The binder covered a largely helical surface of a tea plant (Camellia sinensis) protein, pentatricopeptide repeat-containing protein At5g16640, mitochondrial-like isoform X1. This surface combined aliphatic and aromatic side chains with several acidic ones.

Target sequence: MEIIVLMVTETNKNVFPDVLTFNTLINAFCKEGMAKEAENVLEFMVQRGVGPVVVTYNTLTDGYCLLGHMDRAIEVFHSMVDKGIEPNILCYNILINGYCKNIKIEEKRP

Starting binder, a 113-residue nanobody: DVQLVESGGGLVQPGGSLRLSCAASESLFRFYIMAWYRQGPGEQRELVAVIAGDGGSNYADSVKGRFTISRDNAKNMVYLLMSNLRPEDTAVYYCNRPSARPWGQGTQVTVSS

All structures and binding outcomes were computed, not measured in the laboratory. Residues are numbered sequentially along each chain, not by an antibody scheme. Each round modified the best design so far, termed the parent sequence.

## Round 1: A52P

Binder A52, in CDR2, rested against target Y92. Predicted binding of the A52P variant showed a large loss relative to the parent sequence, and it was discarded. No reliable complex emerged; proline may have distorted the loop backbone.

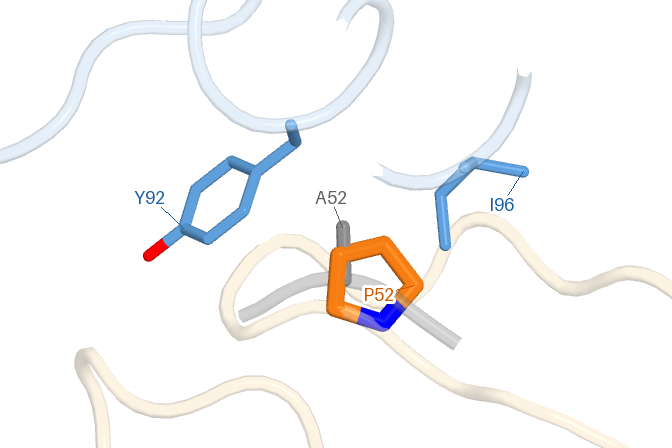
A52P beside target Y92 and I96, with the old side chain gray, the new one orange and target residues blue. These views use one predicted model apiece and draw its polar contacts as dashes; the discussion ignores those that don't recur across predictions.

## Round 2: F31L+Y32R+S99A

In CDR1, F31 contacted target V81, E86, P87 and Y92, while Y32 touched H78 and V81 and hydrogen-bonded to D82. CDR3 S99 hydrogen-bonded to target D71. The three replacements gave a better predicted binder, which became the parent sequence.

L31 preserved its predecessor's contacts, and A99 lay against D71. R32 formed a salt bridge with D82 and hydrogen bonds with H78, while binder R30 paired with target E86. Charge complementarity may have helped, but no replacement was isolated.

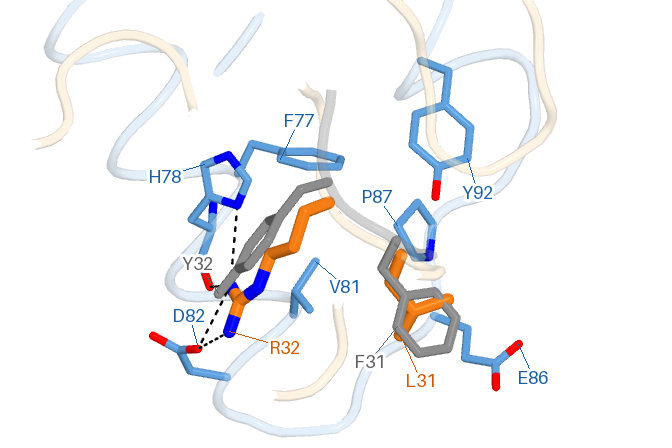
F31L+Y32R near target H78, V81, D82 and E86.

## Round 3: L31F

Binder L31 touched target V81, E86 and P87, with a backbone hydrogen bond to Y92. Computationally, the binder carrying L31F bound comparably to the parent sequence, which was retained. Phenylalanine made the same contacts, suggesting that either hydrophobic side chain sufficed. The salt bridge from binder R30 disappeared without evident cost.

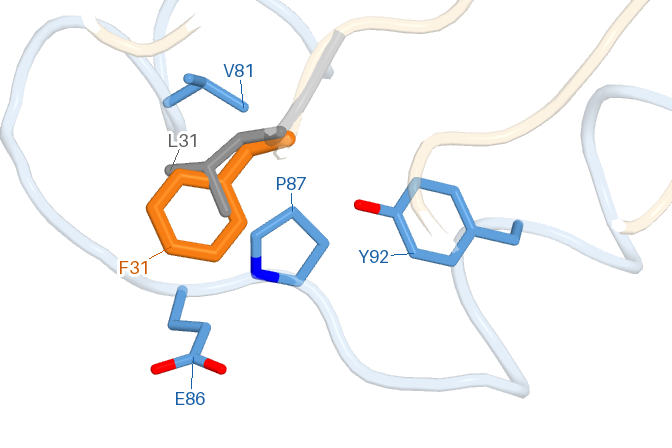
L31F among target V81, E86, P87 and Y92.

## Round 4: L31G

L31G removed the same leucine side chain from target V81, E86 and P87. In predicted binding, the variant was severely impaired, and leucine stayed. The binder could not be placed reliably, plausibly because glycine sacrificed hydrophobic contact and loosened CDR1.

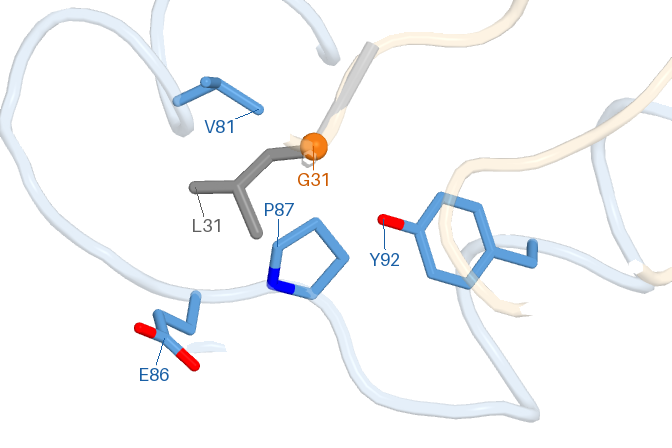
L31G overlaid on the parent pose, with target V81, E86, P87 and Y92.

## Round 5: L28F+D54R+P98K

CDR1 L28 contacted target V81, CDR2 D54 met Y92, and CDR3 P98 touched I74 and Y99. Modelled binding of the triple variant showed a large loss, and it was rejected.

F28 moved to target G84, R54 added a hydrogen bond to the P87 backbone, and K98 kept proline's partners. Binder R32 lost its hydrogen bonds to H78, and A99 left D71. The disturbance could not be assigned to one replacement.

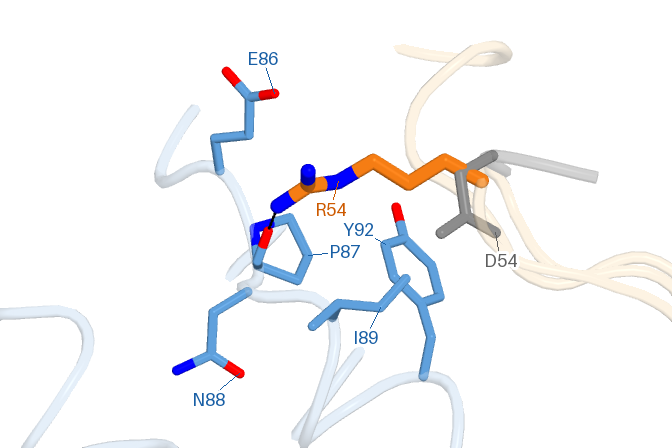
D54R near target P87 and Y92.

## Round 6: I33L

CDR1 I33 sat against target F77, Y92 and L95. I33L yielded a binder predicted to be on par with the parent sequence and was not adopted. Leucine reached the same residues, consistent with its similar size and hydrophobicity.

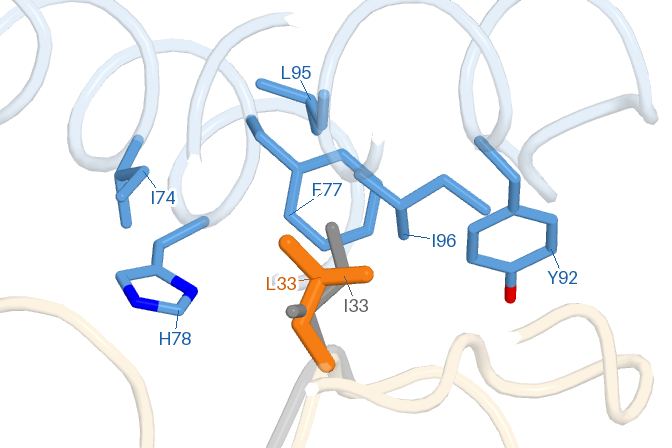
I33L facing target F77, Y92 and L95.

## Round 7: G53V

CDR2 G53 only grazed target Y92. Computationally, the G53V binder compared very unfavorably with the parent sequence, so glycine remained. Valine pressed against Y92, but the pose shifted and CDR1 lost contacts with target F77, H78 and V81. There was probably too little room for a branched side chain.

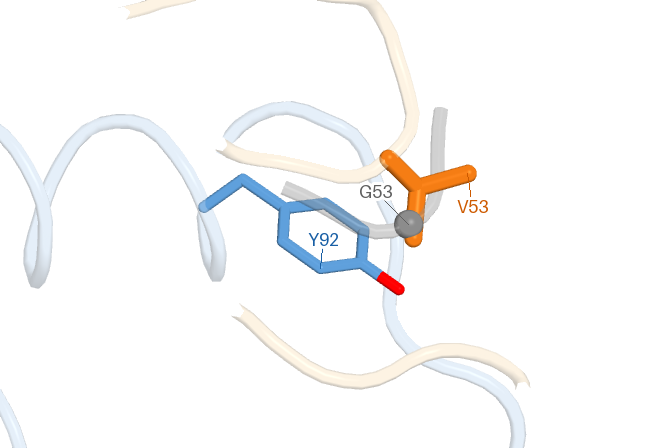
G53V beside target Y92.

## Round 8: I33F

I33F put an aromatic ring where the binder's isoleucine had met target F77, Y92 and L95. Predicted binding was improved, and the replacement was carried forward.

F33 kept those partners, added target I74 and I96, and made a backbone hydrogen bond to H78. The ring probably filled this hydrophobic patch better than isoleucine or leucine, outweighing the loss of binder R32's hydrogen bonds to H78.

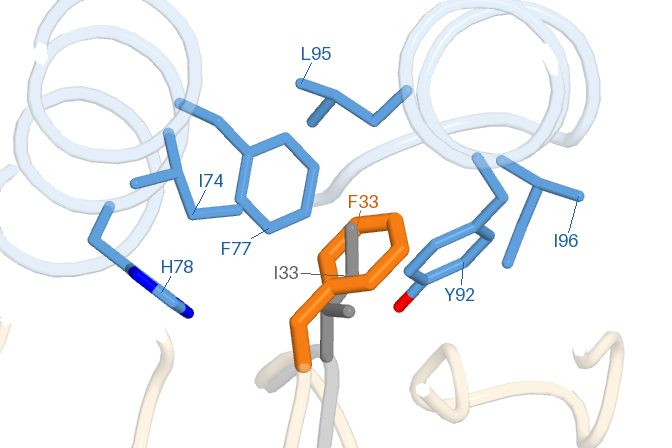
I33F among target I74, F77, H78, Y92, L95 and I96.

## Round 9: R30H+S57K+Y59W

CDR1 R30 formed a salt bridge with target E86, whereas CDR2 S57 and Y59 merely brushed I96 and I103, respectively. Computed binding after these replacements showed parity with the parent sequence, which was kept. All three new residues made only marginal contact, again suggesting that the E86 bridge was dispensable.

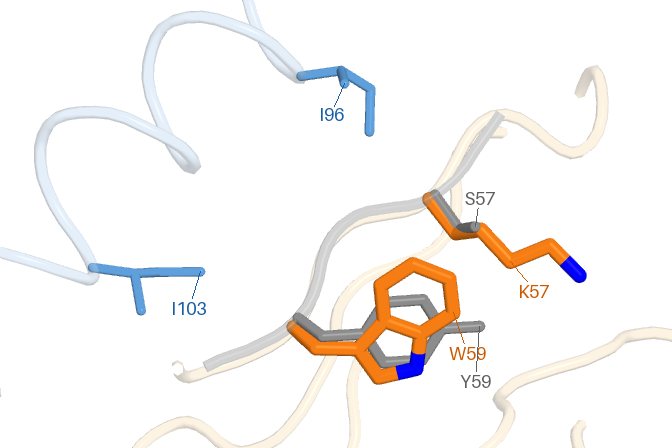
S57K+Y59W near target I96 and I103.

## Round 10: L31F+R32Y+A99S

These replacements reversed round 2 while retaining F33. Binder L31 had contacted target V81, E86, P87 and Y92; R32 had engaged H78, V81 and D82; and A99 had touched D71. The variant was predicted to be a poorer binder and was dropped.

F31 kept leucine's contacts and S99 regained its hydrogen bond, but the salt bridges to D82 and E86 were lost. Since L31F alone had been neutral, position 32 or 99 was the likelier cause, perhaps through tyrosine offering D82 only a hydrogen bond.

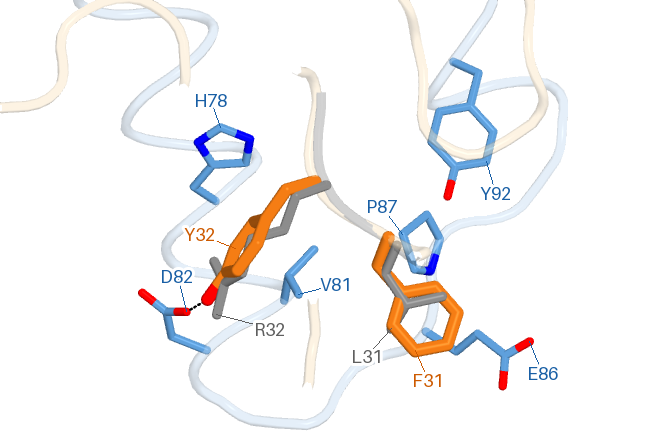
L31F+R32Y near target H78, V81, D82 and E86.

## Round 11: A99F

CDR3 A99 lay against target D71. Predicted binding of A99F showed a large loss, and alanine was retained. Phenylalanine reached further, touching target M70, D71, Y99 and E106, but a bulky nonpolar ring probably suited these acidic neighbors poorly.

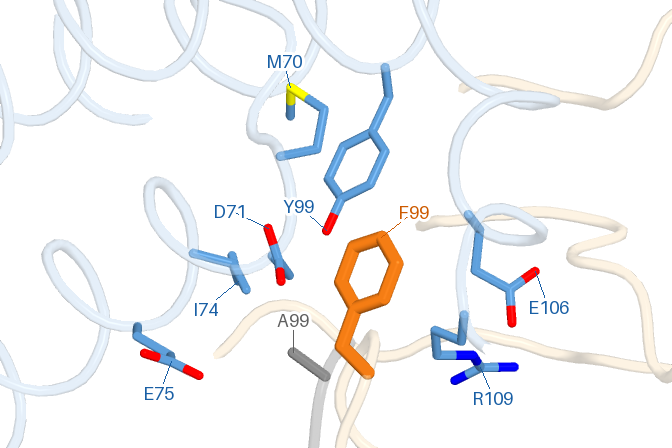
A99F among target M70, D71, Y99 and E106.

## Round 12: N58A

CDR2 N58 contacted target C100. N58A gave a better predicted binder and entered the parent sequence. Alanine touched both target Y99 and C100, suggesting that a methyl group fitted this surface better than a polar amide, which is costly to bury without hydrogen bonds.

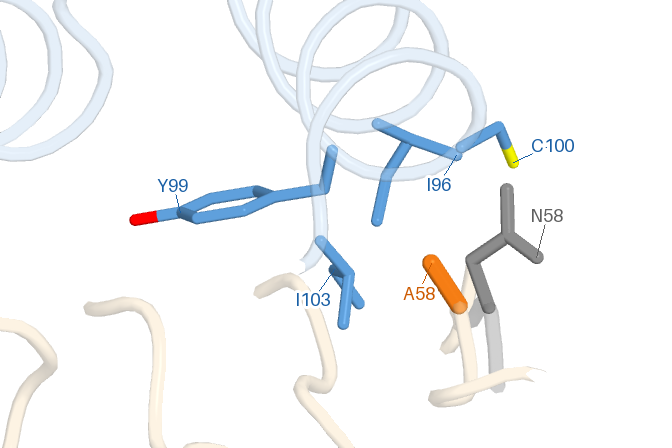
N58A beside target Y99 and C100.

## Round 13: F33L+V50F+G53A

Binder F33 spanned the hydrophobic patch, while in CDR2, V50 met target Y99 and G53 skimmed Y92. Computationally, the triple variant bound far less favorably than the parent sequence and was set aside.

L33 reached only target F77, Y92 and L95; F50 contacted I96 and Y99; and A53 met Y92. Losing the ring at position 33 and crowding CDR2 may both have contributed.

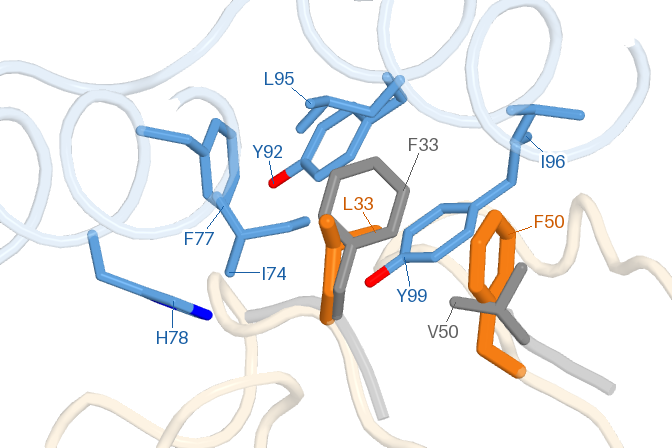
F33L+V50F with target F77, Y92, L95, I96 and Y99.

## Round 14: Y59P

CDR2 Y59 made glancing contact with target I103. Predicted binding of Y59P was essentially unchanged, and tyrosine stayed. Proline had no persistent target contact, suggesting that this position contributed little.

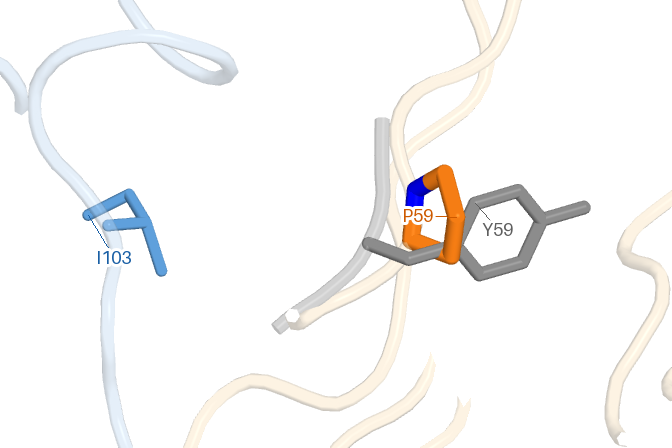
Y59P near target I103.

## Round 15: F33S+S57F+A99H

Binder F33 covered the patch around target F77 and Y92, S57 grazed I96, and A99 touched D71. Modelled binding after the three replacements showed a large loss, and none was kept. Without a dependable pose, contacts could not explain the result, although earlier rounds implicated losing the ring at 33 or adding bulk at 99.

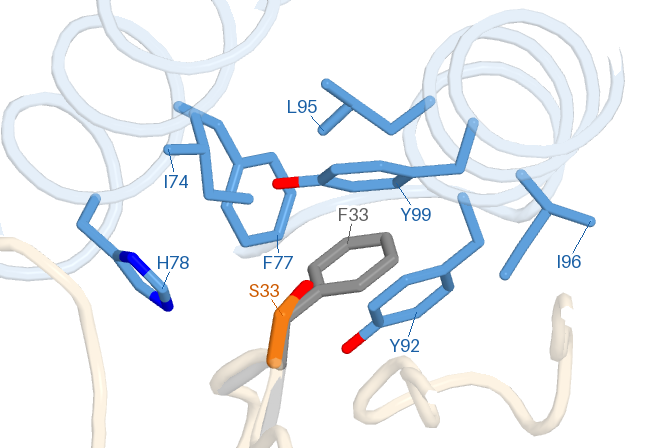
F33S overlaid on the parent pose, with target I74, F77, Y92 and L95.

## Round 16: Y59G

Y59G removed the binder side chain that brushed target I103. The variant was predicted to bind about as well as the parent sequence, which stood. Glycine remained marginal and framework D61 gained contact with target K104, again suggesting little reliance on position 59.

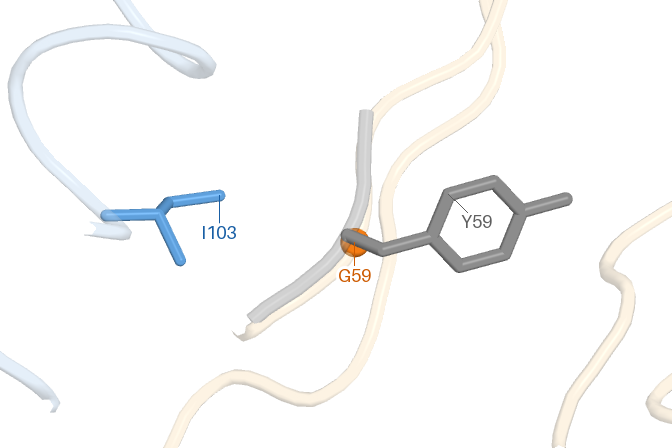
Y59G near target I103.

## Round 17: V50R+R97S+P98L

CDR2 V50 contacted target Y99; in CDR3, R97 met H78 and P98 touched I74 and Y99. Computationally, the binder carrying all three replacements bound far worse and was rejected. No trustworthy pose was obtained. A charge at position 50 may have suited the hydrophobic surface poorly, but the effects were not separable.

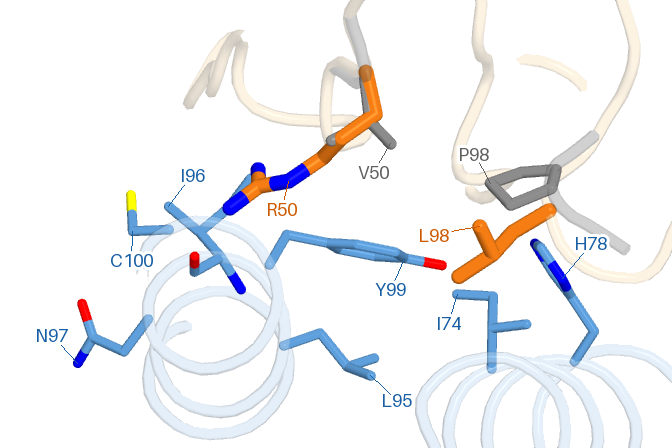
V50R+P98L overlaid on the parent pose, with target I74, H78, I96 and Y99.

## Final design and interface preferences

The best design, from round 12, carried F31L+Y32R+I33F+N58A+S99A. It had a confidently modelled interface and was predicted to bind far better than the starting nanobody.

Final sequence: DVQLVESGGGLVQPGGSLRLSCAASESLFRLRFMAWYRQGPGEQRELVAVIAGDGGSAYADSVKGRFTISRDNAKNMVYLLMSNLRPEDTAVYYCNRPAARPWGQGTQVTVSS

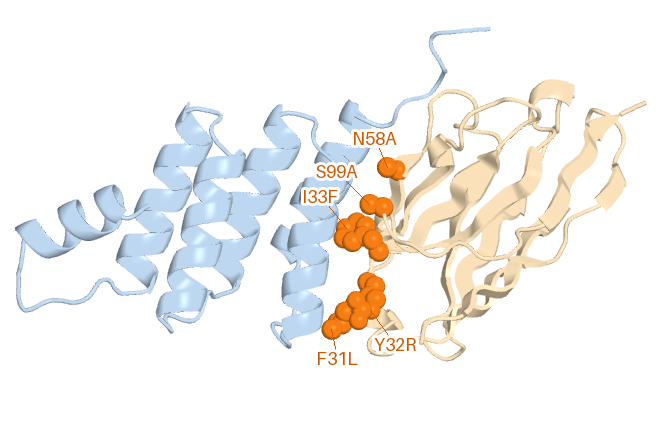
The final complex, with the target pale blue, the binder pale orange and side chains differing from the start as orange spheres.

The predictions favored an interface centered on binder CDR1: phenylalanine at 33 for the hydrophobic patch around target F77 and Y92, and leucine or phenylalanine at 31 against target V81 and P87. Arginine at 32, facing target D82, and alanine at 99, facing target D71, were favored together but never separated. In CDR2, small residues were preferred: alanine at 52, glycine at 53 and alanine at 58. Binder position 59 was tolerant, as were 30 and 57 in one combined test.

The predictions argued against glycine at 31, proline at 52, valine at 53 and phenylalanine at 99. Replacements at 28, 50, 54, 97 and 98 fared badly but were tested only in combinations. Overall, added bulk was favored on the hydrophobic patch under binder position 33, and disfavored where CDR2 ran close to target Y92 or CDR3 met target D71.